The target was a protein of the BPSL0067 family, or possibly a single domain of one, and the binder was a helical miniprotein of 71 residues. Every structure and every effect on binding described here is a computed prediction, not a measurement.

Target sequence: MPYLMNVEEASVYGKRKFVNTKGHTECVEFVRQVTAAPQTSLWIRGRLVKSIKPGELARGTAIATFDDHAKYPTDSSGRHAAIYLSHDSRGIVVLDQWNSQGEVLQRVIRFHRPPGTKRSNDGDSFYVIE

Starting binder: SFAEVEAFLLENQGAHGPLFAEFFRANLPETEAAARREARRRGLKYYSLLDFYEDNIDEFNRAFRRRYGIQ

A model of the two together, with the target as the first chain:
Amino acid sequence: MPYLMNVEEASVYGKRKFVNTKGHTECVEFVRQVTAAPQTSLWIRGRLVKSIKPGELARGTAIATFDDHAKYPTDSSGRHAAIYLSHDSRGIVVLDQWNSQGEVLQRVIRFHRPPGTKRSNDGDSFYVIE
Amino acid sequence: SFAEVEAFLLENQGAHGPLFAEFFRANLPETEAAARREARRRGLKYYSLLDFYEDNIDEFNRAFRRRYGIQ
């Protein structure tokens, strides 16, 4: 079963940081604090977001990149986790944070990226977390 | 193009969007040159300024935050 955000969007967007015990604003920390998603080693790769018809994936669903072994990646090809809001032919609209961003913001992670784009920057690489 | 990057920044960077766009514009010639070098290095026929920004988003975020003292 997918994990859904259990807080109001207005309570997180642009006004809040989700820090771990070391003070870091990691992408996974946001997702785990606003959903019931477990630690990343327990994540199961669900459906590819791009393959789901717009409107058929619930707003607030936890999504992430996965490697070729269906695990949250540990290699140098990029990894990311975010909260899904919507998608269309342009890309995926998400709420996310990470250290260089430093707060939860809304952004588009585009589809159709140039060859060699890391998973974290490529909408084609995102799956539902189960 | 810068117009695409500006639109992206204003849409996606919250309260910092306008300031970030201004930061990006101030460094535009050097950034455009770097994007062209990257496209040549990777052999990419189509590689927009927006693509370059997105591929290097962490570096831009860190430079922006350092320039304005934002933690």

The site ran across a strand and several loops of the target. In the starting model, the binder's third helix set Asp51, Glu54 and Asp55 against the target's Arg110 and Arg113, then continued past the target's Trp98 and Ser100. The binder's Leu44 and Tyr47 rested on the target's Pro114, while its Glu11 and Asn12 reached the target's Arg90, Arg107 and Val108.

## Candidate 1: Q13E/H16A/D51T

The binder's Gln13 and His16 only grazed the target's Leu105 and Glu103, respectively. Its Asp51 formed salt bridges with the target's Arg110 and Arg113, hydrogen-bonded to Arg113 through its backbone and lay against Pro114.

According to the model, these mutations probably impaired recognition severely, and no reliable pose emerged. Removing the charge between two arginines was an obvious suspect, though the three changes could not be separated.

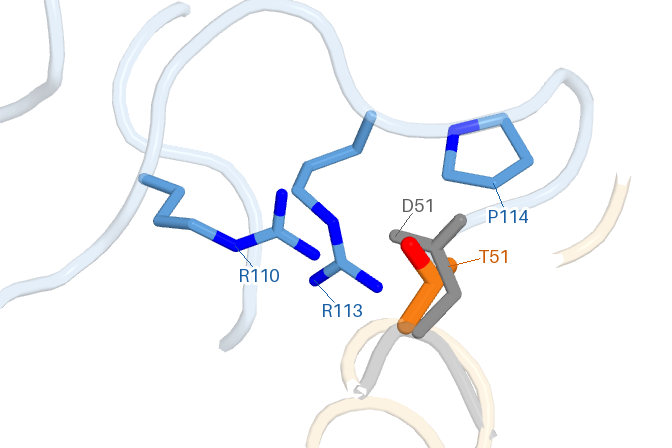
D51T beside the target's Arg110, Arg113 and Pro114, with the variant laid onto the earlier pose, the old side chain gray, the new one orange and target residues blue. These views use one predicted model apiece and draw its polar contacts as dashes; a bond that most other predictions lack is treated as absent in the text.

## Candidate 2: Q13M

Here only Gln13 changed, in the loop after the binder's first helix, where it brushed the target's Leu105.

Predicted binding showed a loss relative to the starting design. Methionine made the same marginal contact, so the contacts did not explain the decline. Greater hydrophobicity alone was apparently not enough.

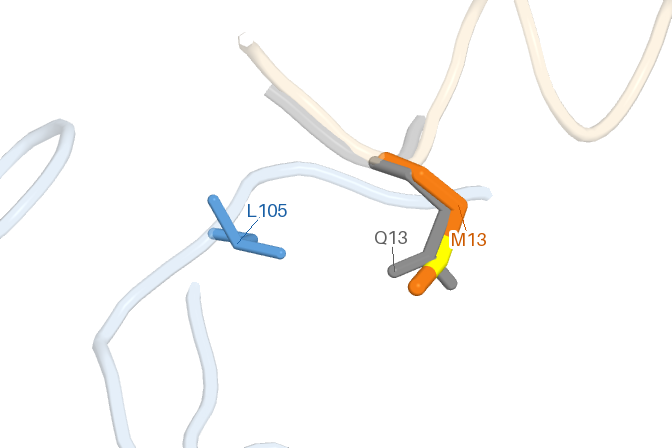
Q13M with the target's Leu105.

## Candidate 3: Q13F

The same glutamine, at the edge of the target's Leu105, became phenylalanine.

The modelled interface was plausibly more stable, and this became the best design so far. Phe13 packed against the target's Leu105 and Arg107, and its backbone hydrogen-bonded to that of Gln106. The binder's His16 also gained a hydrogen bond to the target's Glu103. A rigid, flat ring probably settled the loop against the strand in a way that flexible methionine could not.

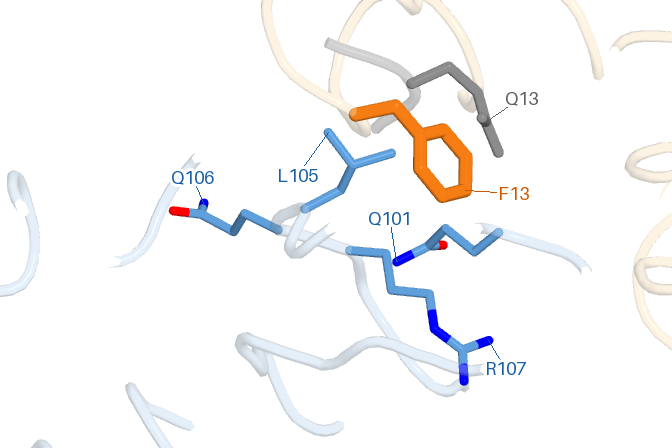
Q13F with the target's Gln101, Leu105, Gln106 and Arg107.

## Candidate 4: E6K/H16R/I70L

His16, in the binder's second helix, now hydrogen-bonded to the target's Glu103. Neither Glu6 in the first helix nor Ile70 near the C-terminus touched the target consistently.

This variant was predicted to bind much more tightly, and all three mutations joined Q13F in the best design so far. Arg16 formed a salt bridge with the target's Glu103 and packed against Leu105, while Lys6 and Leu70 stayed clear of the interface. Arginine's charged tip and long aliphatic stem suited those two partners, making it the likeliest contributor, but it was never tested alone.

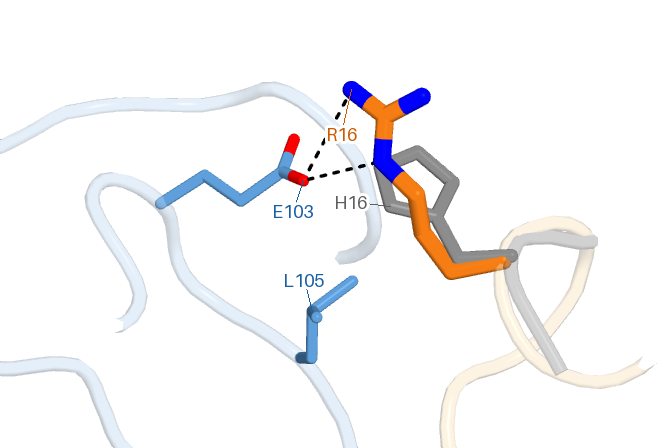
H16R with the target's Glu103 and Leu105.

## Candidate 5: R42K/Y47F/D51E

Arg42, in the binder's second helix, hydrogen-bonded to the backbone of the target's Pro115. The binder's Tyr47 leaned on the target's Pro114, and its Asp51 bridged the target's Arg110 and Arg113.

The computed verdict was a badly impaired binder with no trustworthy pose. Each substitution was conservative, which suggested that this patch depended on exact geometry as well as charge. Glutamate, for example, reaches one carbon farther than aspartate, although no single mutation could be blamed.

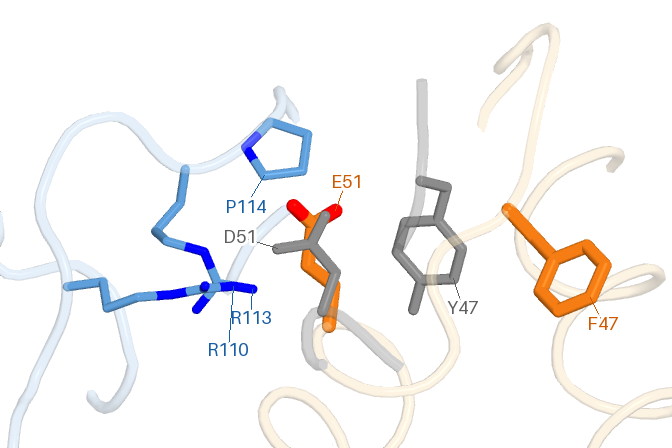
D51E and Y47F with the target's Arg110, Arg113 and Pro114.

## Candidate 6: L50Y

Leu50, in the binder's third helix, packed against the target's Arg110.

In the model, tyrosine probably damaged recognition heavily, leaving no dependable placement of the binder. The larger ring may have crowded Arg110, which also had to reach the binder's Asp51 and Glu54.

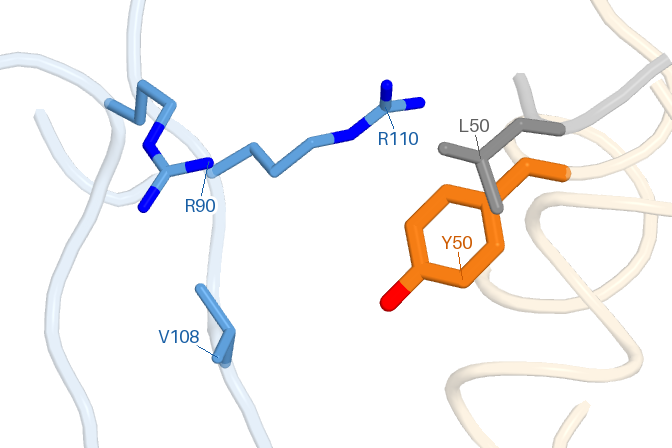
L50Y with the target's Arg90, Val108 and Arg110.

## Candidate 7: R65L

Arg65, farther along the binder's third helix, hydrogen-bonded to the backbone of the target's Asn99 and Ser100.

Computed binding fell below that of the best design so far. Leu65 packed against the target's Ser100 and Gln101, and the binder's Arg16 and Arg62 gained packing on the target's Glu103 and Ser100, respectively. However, the target's Ser100 lost its packing with the binder's Asp58 and its hydrogen bond with the binder's Asn61. Leucine's side chain cannot donate hydrogen bonds, and the added packing seemingly did not replace the polar network.

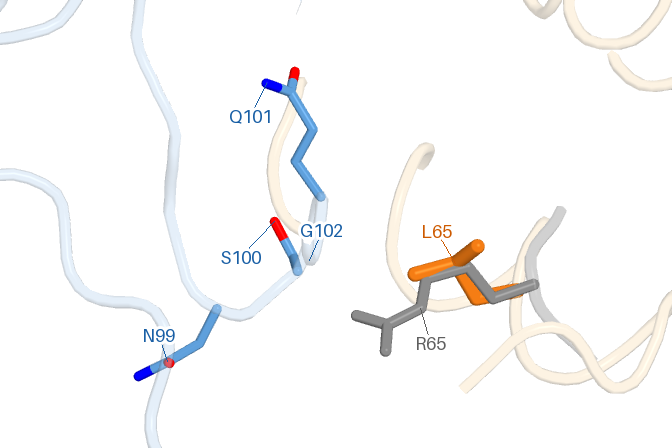
R65L with the target's Asn99, Ser100, Gln101 and Gly102.

## Candidate 8: G14K

Gly14 followed Phe13 in the binder's loop and made only glancing contact with the target's Tyr13.

The predicted interface was plausibly far less stable. Lys14 merely skimmed the target's Gln106, so the contacts offered little explanation. Glycine permits backbone angles that other residues resist, and the loop may have needed that freedom.

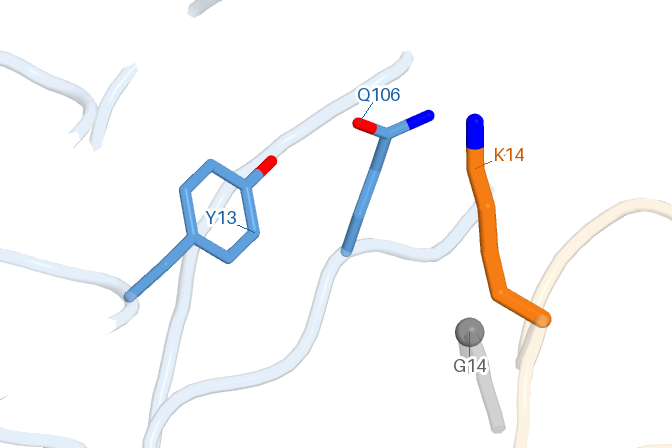
G14K with the target's Tyr13 and Gln106.

## Candidate 9: R16Y

The binder's Arg16 paired with the target's Glu103 and lay against Leu105.

With tyrosine there, the binder was expected to bind much more loosely, and the model could not place it with confidence. Tyrosine could not supply the salt bridge, and its stiff ring may have fitted poorly. This supported a role for Arg16 in the earlier gain.

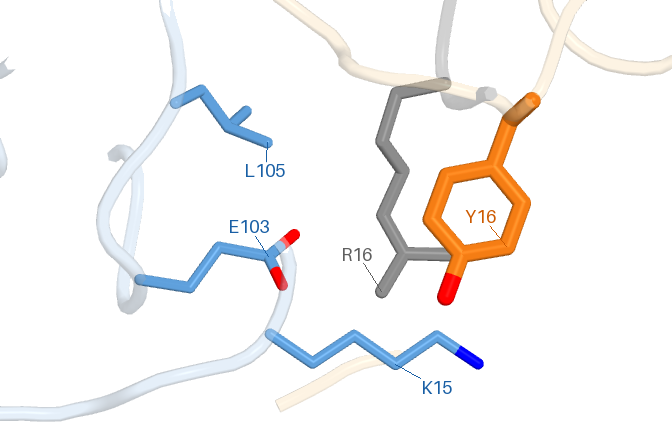
R16Y, laid onto the earlier pose, with the target's Lys15, Glu103 and Leu105.

## Candidate 10: F8V

Phe8, in the binder's first helix, lightly touched the target's Arg90, Val108 and Arg110.

The prediction was for a greatly weakened binder. Val8 made no lasting contact, and the binder's Asn12 lost its hydrogen bond to the backbone of the target's Val108. The binder's Phe13 lost both its backbone bond to the target's Gln106 and its packing on Arg107. The bulk of Phe8 therefore seemed to hold the neighboring loop in position.

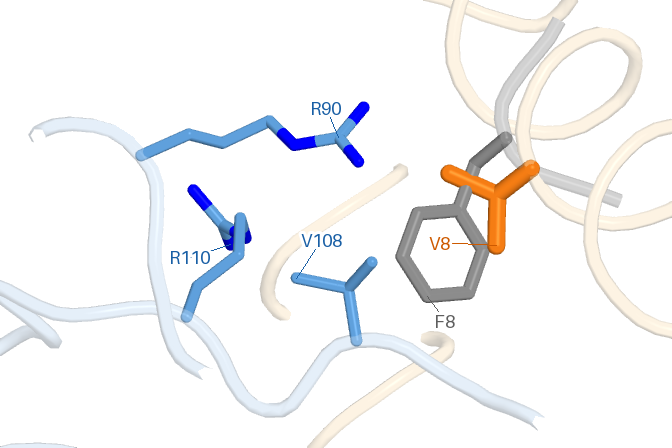
F8V with the target's Arg90, Val108 and Arg110.

## Candidate 11: R16Q/R42H/R65K

Three binder arginines changed together. Arg16 had paired with the target's Glu103, Arg42 had bonded to the backbone of the target's Pro115, and Arg65 to that of Asn99 and Ser100.

The model indicated that recognition probably suffered greatly, and it gave no credible pose. Each replacement was shorter and lacked arginine's broad array of hydrogen-bond donors, so several anchors may have weakened at once.

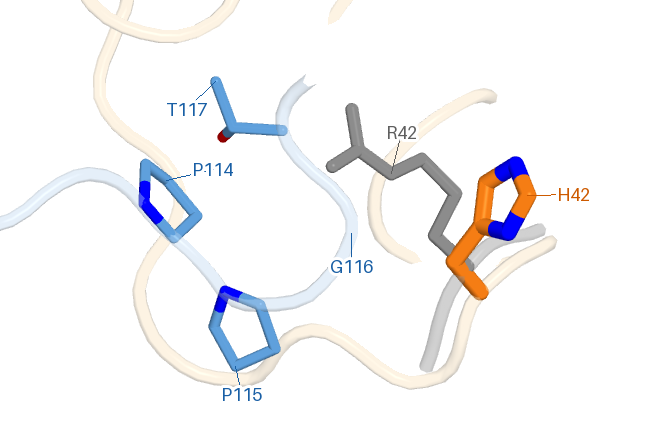
R42H, laid onto the earlier pose, with the target's Pro114, Pro115, Gly116 and Thr117.

## Candidate 12: F13W/L50Y/D51G

The binder's Phe13 covered the target's Leu105 and Arg107. In the binder's third helix, Leu50 rested on the target's Arg110, and Asp51 paired with Arg110 and Arg113.

Predicted binding dropped far below that of the best design so far, and the binder adopted a different pose. Trp13 had no stable contact, Tyr50 lay against the target's Trp98, and Gly51 just grazed the target's Trp98, Gln101 and Arg107. L50Y had already been harmful alone, so this said little about the other two mutations.

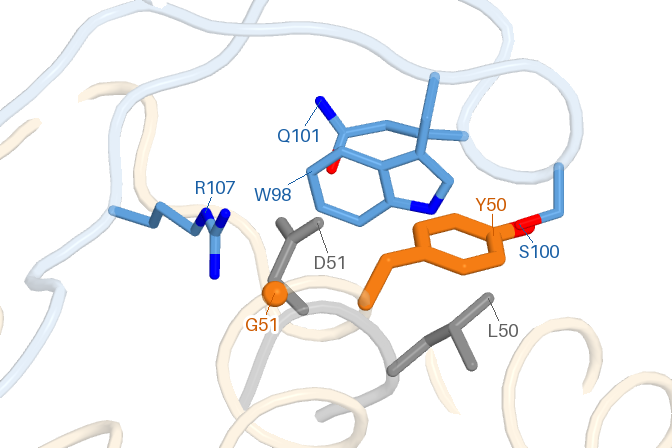
D51G and L50Y with the target's Trp98, Ser100, Gln101 and Arg107, the old binder laid onto the new pose.

## Candidate 13: L44Y

Leu44, in the loop between the binder's second and third helices, nestled against the target's Pro114 and Pro115.

The computed complex was plausibly much less stable, with no well-defined pose. Aromatic rings often stack well on proline, but this space may have accommodated only a more compact side chain.

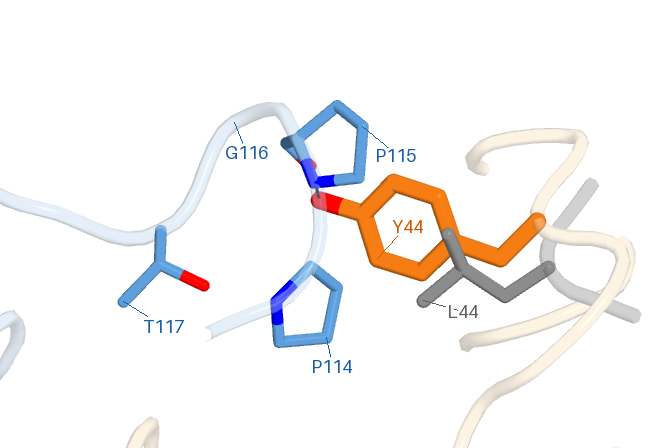
L44Y with the target's Pro114, Pro115, Gly116 and Thr117.

## Candidate 14: N12H/R42Q/Y47H

The binder's Asn12 packed against the target's Arg107 and hydrogen-bonded to the backbone of Val108. Its Arg42 and Tyr47 met the target's Pro115 and Pro114, respectively.

This combination was predicted to bind far more loosely. His12 hydrogen-bonded to the target's Gln101 and the Gln106 backbone and packed against Leu105 and Arg107. His47 stayed on the target's Pro114, but Gln42 had no regular partner.

The binder's Phe8 gained packing on the target's Arg107, while its Phe13 lost its hold on the target's Gln106 and Arg107, and its Arg16 left the target's Leu105. His12 may thus have displaced its neighbors, though the lost bond at position 42 could also have mattered.

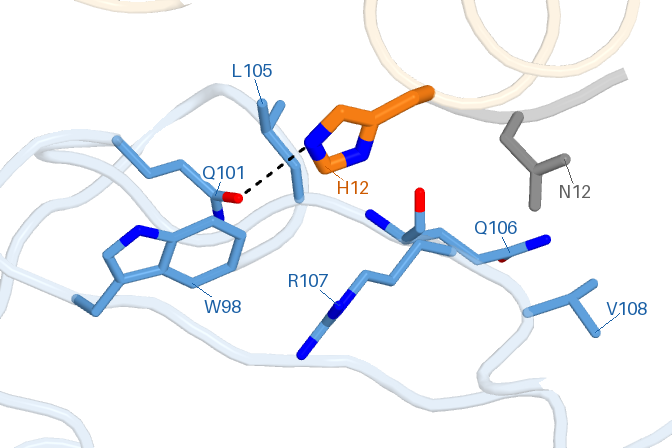
N12H with the target's Trp98, Gln101, Leu105, Gln106, Arg107 and Val108.

## Candidate 15: L44F/D51A/R65N

The binder's Leu44 sat on the target's Pro114 and Pro115, its Asp51 bridged the target's Arg110 and Arg113, and its Arg65 bonded to the backbone of the target's Asn99 and Ser100.

The model judged this a severely impaired binder and found no convincing pose. Added bulk at 44, lost charge at 51 and shorter reach at 65 were all possible causes.

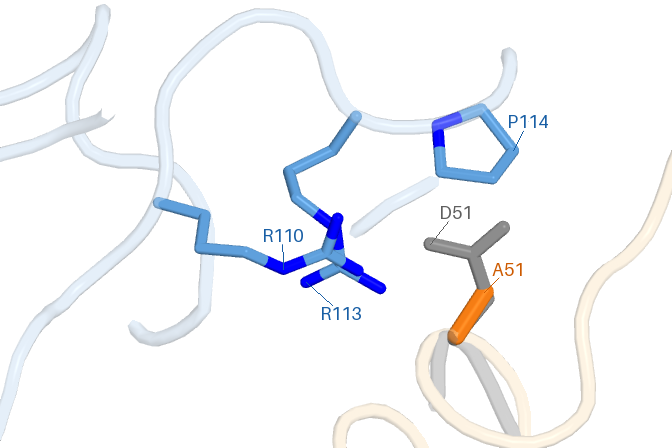
D51A, laid onto the earlier pose, with the target's Arg110, Arg113 and Pro114.

## Candidate 16: S48L/L50E/R65H

The binder's loop residue Ser48 brushed the target's Arg110, against which the binder's Leu50 packed. Its Arg65 bonded to the backbone of the target's Asn99 and Ser100.

By the model's account, recognition was probably much poorer, and the pose was uncertain. Glutamate near Arg110 might have seemed complementary, but it removed a hydrophobic contact and added charge to an already acidic helix. Either of the other mutations could also have contributed.

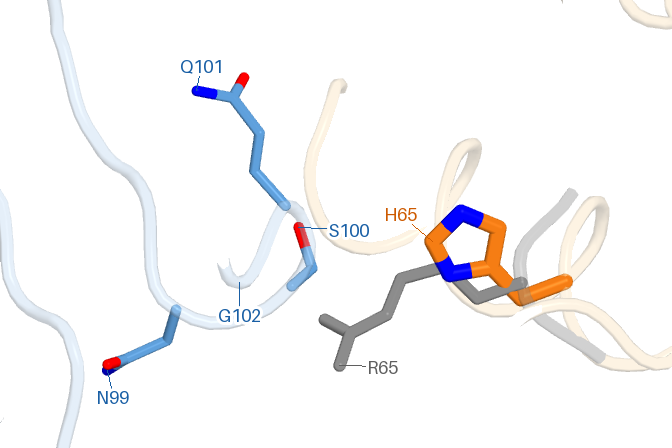
R65H with the target's Asn99, Ser100, Gln101 and Gly102.

## The best design and what the target wants

The best design overall was candidate 4, carrying E6K/Q13F/H16R/I70L. It was predicted to bind far better than the starting design, with a confidently modelled interface.

Final binder: SFAEVKAFLLENFGARGPLFAEFFRANLPETEAAARREARRRGLKYYSLLDFYEDNIDEFNRAFRRRYGLQ

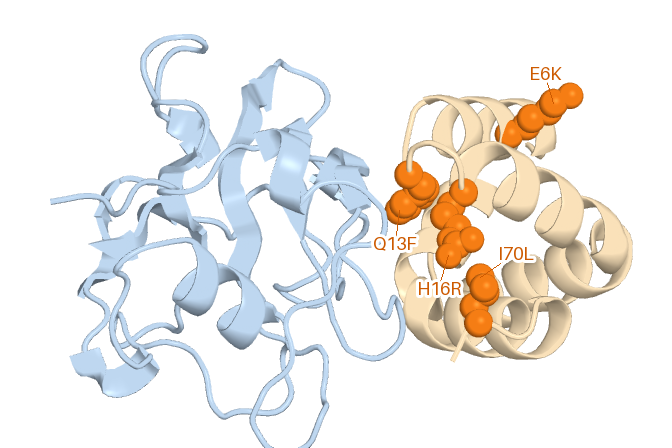
The whole final complex, with the target pale blue, the binder pale orange and the side chains that differ from the start as orange spheres.

Along the target's strand, the predictions favored phenylalanine at binder position 13, over the target's Leu105 and Arg107, and arginine at binder position 16, facing the target's Glu103. They also favored keeping the binder's Phe8 and Gly14, whose slight contacts belied their apparent importance. The binder's Glu11 and Asn12 supplied polar links to the target's Arg90 and Val108 backbone.

Opposite the target's Arg110 and Arg113, the preferred design kept the binder's acidic Asp51, Glu54 and Asp55. Every candidate that replaced Asp51 fared much worse in the model, though always alongside other mutations. Leucine was favored over tyrosine at binder positions 44 and 50, with the binder's Tyr47 and Arg42 completing the contact with the target's prolines. Around the target's Trp98 and Ser100, the binder's Ile57 provided packing, and its Asp58, Asn61 and Arg65 provided hydrogen bonds.

The predictions argued against enlarging the two leucines, shrinking Phe8, giving Gly14 a long side chain, or trading the binder's Arg16 and Arg65 for uncharged residues.